# Fitting a nanobody to bacterial thioredoxin

A tryptophan next to the active-site cysteines is the landmark of this site on bacterial thioredoxin. Around it lie loops, the ends of helices and a short stretch of strand.

Target: MSDKVLHINDEQFDHEVLNSDKPVLVDFWANWCGPCKMIGPFIEELAEELPDVKFVKVDIDQNSTVATKLGVMSIPNLVLFKNGEIINRQIGALPKNELKAFIENSLN

Starting nanobody: EVQLVESGGGVVQPGGSLRLSCAASGFTFSGTAGYWYRQAAGIERELIARISAGGTAHYVDSVKGRFTISRDNSENTMYLQMNSLRAEDTGLYYCAKYAYDYSRNRYVRIWGQGTLVTVSS

Backbone model:
């Protein structure tokens, strides 16, 4: 069964996020971050429910360059890209329904 | 009160060494990543070294082989050993770490005040 959520490093960011044909939700997280791990299942479910959005995770414990450039000062941090540009950000964990609304509202 | 305090900066000749310290109070260093940044005059703050929660170090190319990041969890302190210093290493050096924000239920990056390193003959 294929994983619809892609785990990338700093070197893959331009190709997988900035050059994507689809809007991309980027989840900045770390393994030591309890709230980050709490929303992980929601991200996986939303990737199945929203096939027109690409879902990507960046572990900031192993990959910090992009997070620094994008001003990620808090985790979990969800950044929504479209056509290579940031169109919205969500700082902190949310329930699944609110995460879905965040994505859908940002793309209207 | 949660804070990071850098120390160990100063004036040094090219080729010299300094050891910077980053002491945490109000929280512990263990369990999250730690970072060193530097800021030269007129330039944005740049990441130069990080140490993962598991203790793995990473460096930008300009300092690789010359600088070593480390930590001592028993002393609640992170270090940056700087060897073979060059004029371009002059700047303010900041440490940063993620700390748990109980009220917001998330991790937030906090900064020290910075310690000045001047490399000049």
């Amino acid at each position: 069964m294929s994983d619809k959520v892609l785990h990338i490093n700093d070197e893959q960011f331009d190709h997988e996020v900035l050059n994507s044909d689809k809007p991309v939700l980027v989840d900045f997280w770390a393994n030591w971050c309890g709230p980050c791990k709490m929303i992980g299942p929601f991200i996986e479910e939303l990737a199945e429910e929203l096939p027109d959005v690409k879902f990507v995770k960046v572990d900031i414990d192993q990959n910090s360059t992009v997070a620094t450039k994008l001003g990620v000062m808090s985790i979990p941090n969800l950044v929504l890209f479209k056509n290579g540009e940031i169109i919205n950000r969500q700082i902190g964990a949310l329930p699944k329904n609110e995460l879905k609304a965040f994505i859908e509202n940002s793309l209207n | 009160e949660v804070q990071l305090v850098e120390s160990g900066g100063g004036v040094v000749q090219p080729g010299g060494s300094l050891r910077l310290s980053c002491a945490a109070s109000g929280f512990t260093f263990s369990g999250t990543a730690g970072y060193w940044y530097r800021q030269a005059a007129g330039i944005e703050r740049e990441l130069i070294a990080r140490i993962s929660a598991g203790g793995t170090a990473h460096y930008v190319d300009s300092v690789k082989g010359r600088f070593t990041i480390s930590r001592d969890n028993s002393e609640n302190t992170m270090y940056l050993q700087m060897n073979s210093l060059r004029a371009e290493d002059t700047g303010l050096y900041y440490c940063a770490k993620y700390a748990y924000d109980y009220s917001r239920n998330r991790y937030v990056r906090i900064w020290g005040q910075g310690t000045l390193v001047t490399v000049s003959s």

All structures here are computed, and their effects on binding are estimates that no experiment has checked. Residues are numbered sequentially along each chain, without an antibody numbering scheme. Each step makes replacements in the best design so far and is compared with it.

## CDR3 and the loops around target W32 and M73

Step 1. Binder Y107 rests on target W32 and C33 and hydrogen-bonds with W32, S74 and I75. Binder R109 lies along target M73 and bonds to the backbone of V72 and M73. What does Y107→L + R109→Q do?

Prediction: Expected affinity falls sharply, and the variant cannot be placed reliably on the target. This step alone cannot show which replacement is responsible.

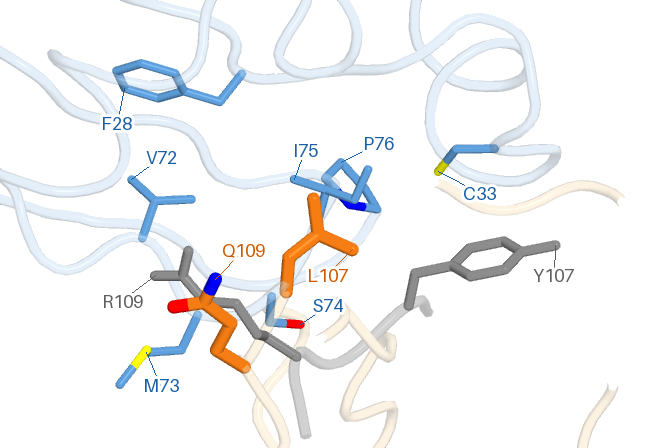
Y107→L + R109→Q is laid onto the earlier pose near target C33, M73 and I75, with old side chains gray, new ones orange and target residues blue. These views use one predicted model apiece and draw its polar contacts as dashes; a bond that most other predictions lack is treated as absent in the text.

Step 2. Binder Y98 sits against target W32, I60 and I75. How does Y98→I fare?

Prediction: It is a far poorer predicted binder, with no dependable pose. Isoleucine is hydrophobic but probably lacks the ring's reach across this patch.

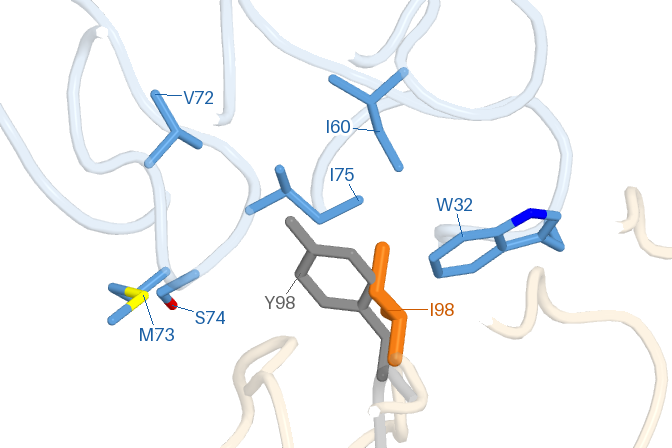
Y98→I is overlaid on the earlier pose among target W32, I60 and I75.

## CDR2 and target D61

Step 3. Binder S52 only grazes target D61 and Q62. What follows from S52→Y?

Prediction: Predicted affinity decreases greatly, and no clear binding arrangement emerges. There may be too little room for a ring beside this loop.

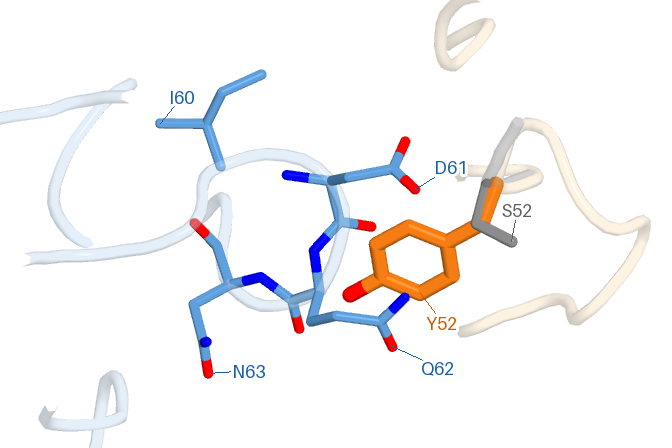
S52→Y is overlaid on the earlier pose beside target D61 and Q62.

Step 4. Binder A53 touches target W32, and its backbone hydrogen-bonds to target D61. What is the effect of A53→S?

Prediction: The replacement is expected to enhance affinity and is carried forward. Serine gives up the W32 contact but adds hydrogen bonding to D61, probably because its small hydroxyl suits the carboxylate.

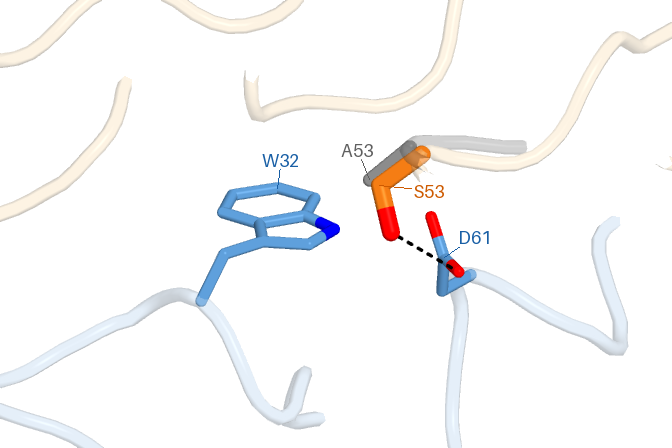
A53→S is shown with target W32 and D61.

## CDR3 along target M73 to I75

Step 5. Binder Y107 now rests on target W32, C33 and I75, with its hydrogen bonds intact. How does Y107→N compare?

Prediction: Modeled affinity drops steeply, and the pose becomes uncertain. An amide can form hydrogen bonds but presumably cannot replace the ring's broad surface.

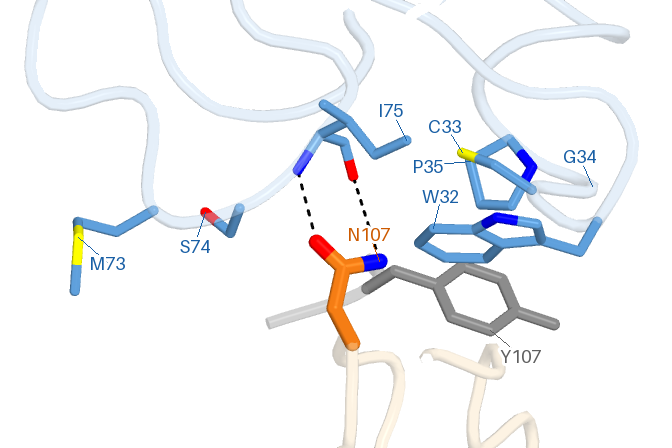
Y107→N is shown near target W32, C33 and I75.

Step 6. Binder R109 lies against target M73, and their backbones are hydrogen-bonded. What does R109→W change?

Prediction: Predicted affinity is about the same, so arginine stays. Tryptophan preserves these contacts, while binder W111 loses its hold on target M73. The extra aromatic surface seems to bring no net benefit.

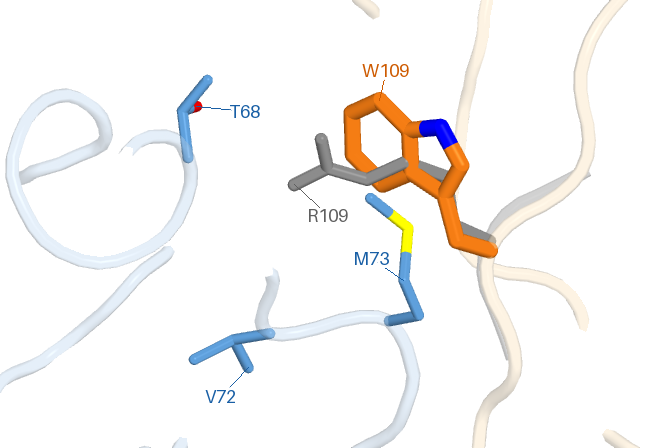
R109→W appears beside target T68, V72 and M73.

Step 7. With the ring of binder Y107 still against target W32, C33 and I75, what happens with Y107→E?

Prediction: This is expected to reduce affinity severely, and no reliable pose is found. Like leucine and asparagine, glutamate removes the ring, and its charge may also sit badly against a largely nonpolar surface.

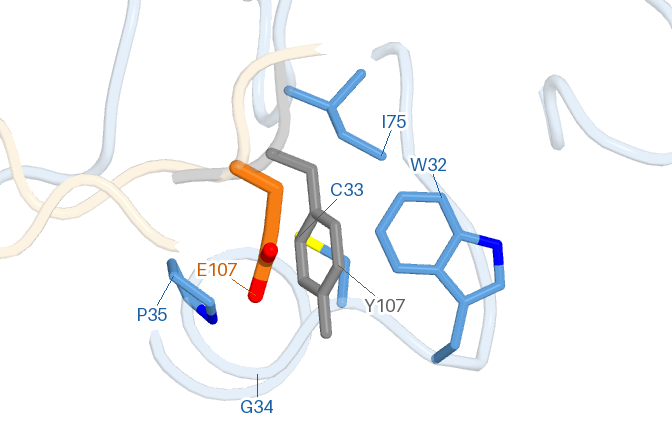
Y107→E appears near target W32, C33, P35 and I75.

Step 8. Binder R109 still meets target M73 through packing and backbone pairing. What does R109→Q do alone?

Prediction: Predicted affinity increases, and Q109 is kept. The M73 contacts persist and binder Y98 joins them, although binder Y37 loses its hydrogen bond to target T68. These shifts do not clearly explain the gain, but the outcome points to Y107→L as the likely problem in step 1.

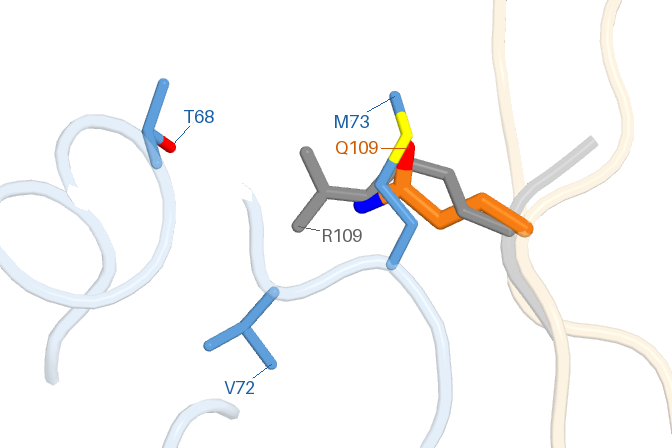
R109→Q is drawn with target T68, V72 and M73.

## Around target I60 to S64

Step 9. Binder S53 in CDR2 hydrogen-bonds to target D61. How does S53→L perform?

Prediction: The result is a much poorer predicted binder. Leucine reaches target W32, but the bonds to D61 disappear, as does binder S52's contact with it. Polar pairing appears more valuable here than hydrophobic contact.

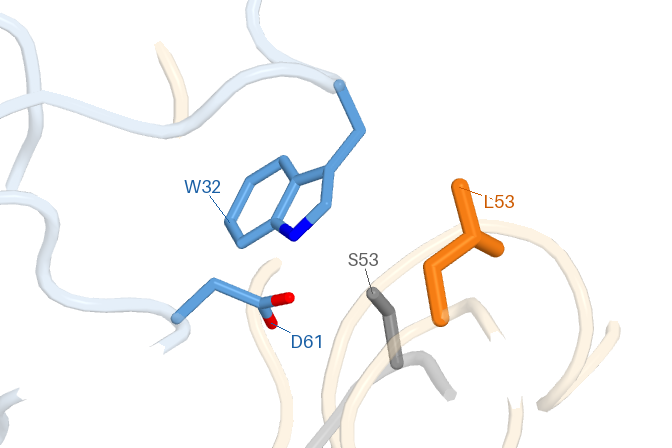
S53→L is drawn with target W32 and D61.

Step 10. Binder A33 in CDR1 brushes target W32 and D61, while binder V108 in CDR3 brushes target M73 and S74. What comes of A33→Q + V108→L?

Prediction: The pair is expected to reduce affinity. Yet Q33 presses on target W32 and D61 and bonds to the I60 and D61 backbone, while L108 meets target S74. The added contacts do not explain the loss, and neither replacement can be singled out.

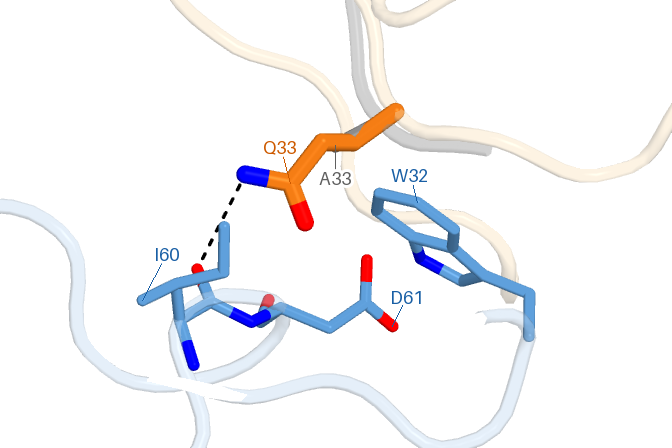
A33→Q is shown among target W32, I60 and D61.

Step 11. Binder T56 and H58 in CDR2 have no consistent contact with the target. What does T56→S + H58→F do?

Prediction: Predicted affinity increases greatly, and both replacements are carried forward. F58 settles on target S64, S56 skims target Q62, and binder Y98 gains a hydrogen bond to the target V72 backbone. Phenylalanine covering the start of the helix is a plausible cause, although its share is not isolated.

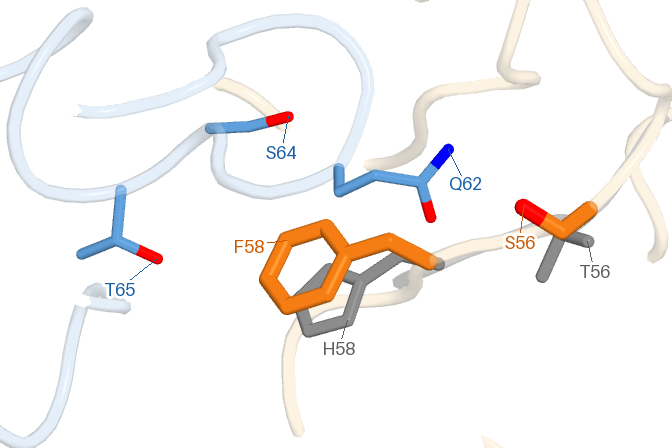
T56→S + H58→F is shown near target Q62, S64 and T65.

Step 12. Binder Y35 in CDR1 makes only light contact with target I60 and S64. How does Y35→R compare?

Prediction: It makes a poorer predicted binder. Arginine hydrogen-bonds to target S64 and the I60 backbone, and contacts form elsewhere, but binder F58 comes off S64. Competition for that spot, or the cost of burying a charge, may outweigh the gains.

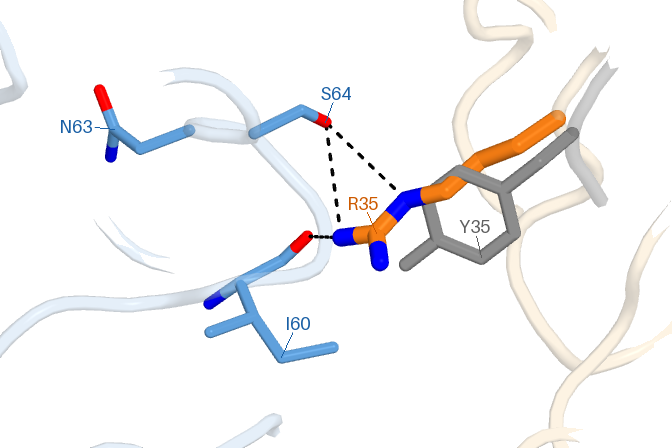
Y35→R appears with target I60, N63 and S64.

Step 13. Binder S53 bonds to target D61. Binder Y98 spans target W32, I60, M73 and S74 and bonds to the V72 backbone. What follows from S53→F + Y98→N?

Prediction: Computed affinity falls a long way, with no trustworthy pose. Either replacement could be responsible, since bulk at 53 and loss of the ring at 98 each fare badly in earlier steps.

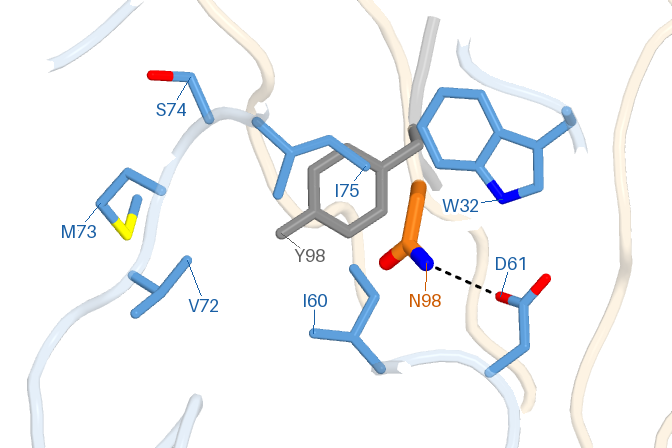
Y98→N appears among target W32, I60, V72, M73 and S74.

Step 14. Binder R50 in CDR2 lies across target D61, Q62 and S64, bonding to the D61 and Q62 backbone. Binder R106 in CDR3 bonds to target S74 and touches I91. What is the effect of R50→Q + R106→I?

Prediction: Predicted affinity decreases sharply. Q50 finds hydrogen bonds to target I60, D61 and S64, but I106 makes only glancing contacts. Binder F58 leaves target S64, and binder Y107 loses its bond to target S74. The cost could arise at either end of the interface.

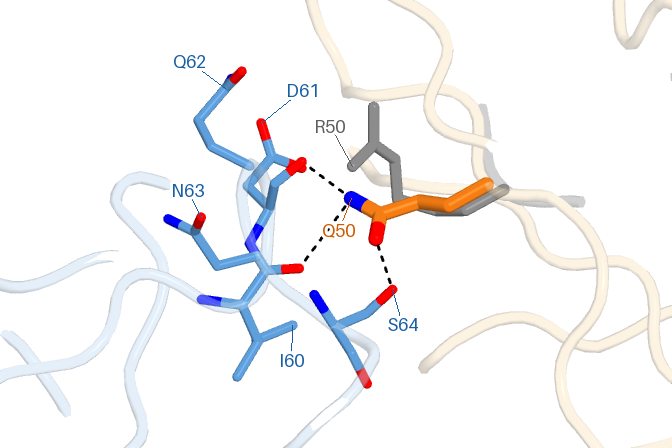
R50→Q is drawn beside target I60 through S64.

Step 15. Binder R50 still holds the target backbone at D61 and Q62. What happens with R50→Y?

Prediction: A large loss of affinity is expected. The nanobody adopts a different pose, with Y50 against target M38, A93 and L94. This suggests that arginine's long, hydrogen-donating side chain helps set the original orientation.

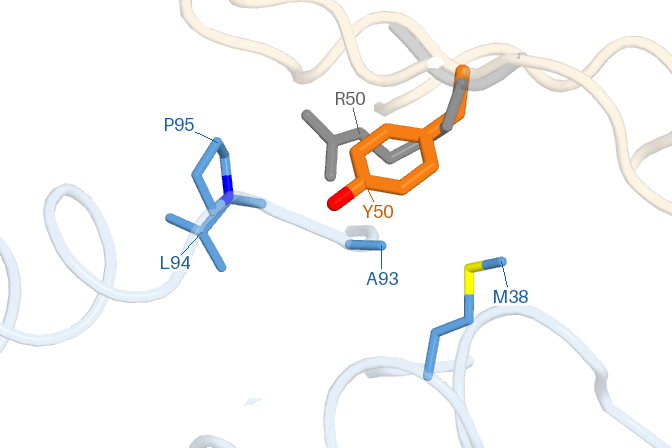
R50→Y is shown near target M38, A93 and L94, with the old binder laid onto the new pose.

## Beside target S74 and W32

Step 16. Binder V108 in CDR3 scarcely reaches target M73 and S74. What does V108→I change?

Prediction: Expected affinity is essentially unchanged, and valine stays. Isoleucine makes the same faint contacts, so its extra carbon apparently finds little to engage.

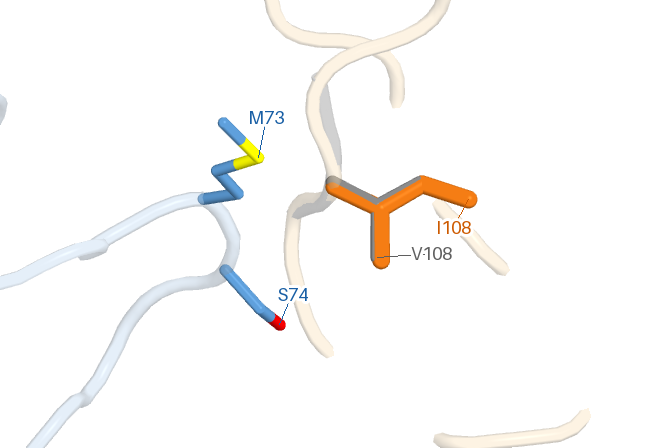
V108→I is shown beside target M73 and S74.

Step 17. Binder T32 in CDR1 leans on target W32. How does T32→F fare?

Prediction: Predicted affinity decreases. Phenylalanine also touches target W32, but binder Y107 loses its hydrogen bond to that residue's backbone. The larger side chain may disturb the neighboring fit.

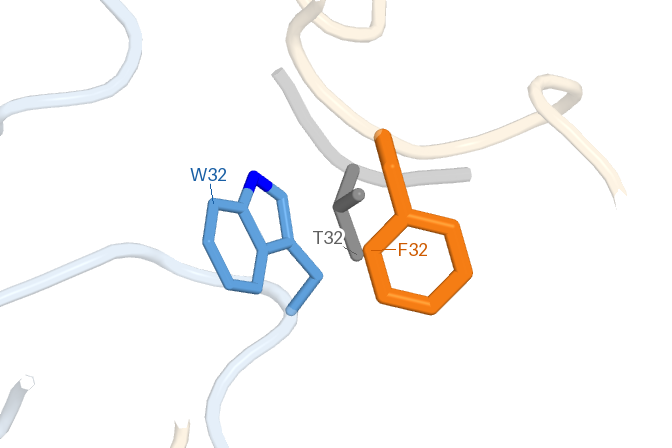
T32→F is drawn against target W32.

Step 18. Binder R106 bonds to target S74 and rests on I91. What does R106→L do?

Prediction: The variant is a comparable predicted binder, so arginine is retained. Leucine only skims the surface, and binder Y98 and Y107 lose bonds to target V72 and S74, respectively. New contact between binder V108 and target S74 may compensate. This tolerance hints that R50→Q drives the loss in step 14, though leucine and isoleucine need not behave alike.

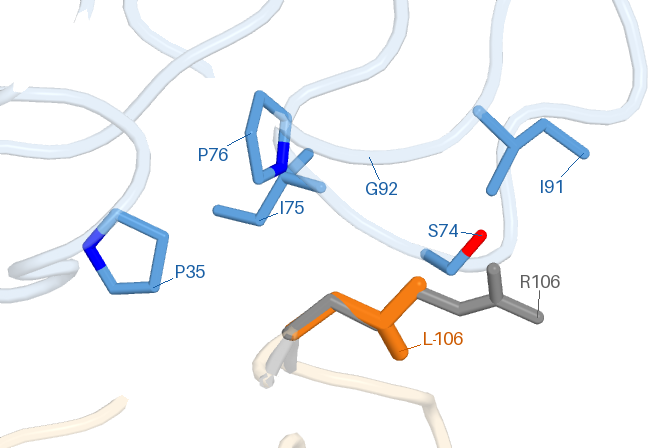
R106→L appears near target P35, S74, P76 and I91.

## The whole interface

The best design overall carries A53→S + T56→S + H58→F + R109→Q. It is a far better predicted binder than the starting nanobody, and its interface is modeled with confidence.

Final nanobody: EVQLVESGGGVVQPGGSLRLSCAASGFTFSGTAGYWYRQAAGIERELIARISSGGSAFYVDSVKGRFTISRDNSENTMYLQMNSLRAEDTGLYYCAKYAYDYSRNRYVQIWGQGTLVTVSS

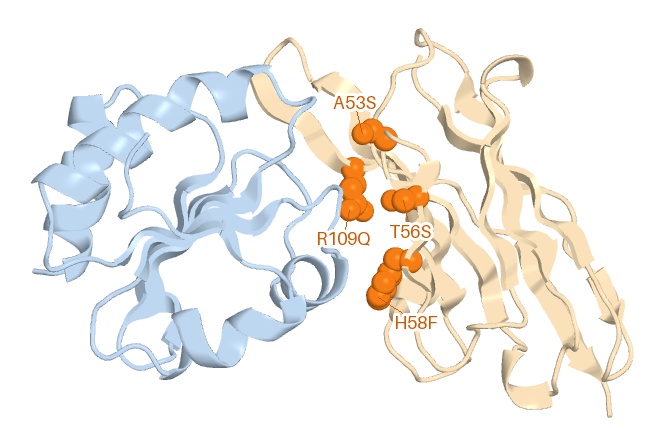
The final complex shows the target in pale blue and the binder in pale orange, with side chains that differ from the start as orange spheres.

The predictions favor tyrosines at binder positions 98 and 107, where they cover the surface around target W32 and hydrogen-bond to exposed backbone. Binder 109 pairs with the target M73 backbone as arginine, tryptophan or glutamine, with glutamine preferred. Along target D61 to S64, the favored binder residues are arginine at 50, a small residue at 52, a small hydrogen-bond donor at 53, and F58 together with S56.

Binder 106 tolerates leucine and 108 tolerates isoleucine, without predicted gain. The models argue against removing the ring at 98 or 107, replacing R50, adding bulk at 32, 52 or 53, or putting arginine at 35. They favor preserving this aromatic and polar fit over simply adding contacts.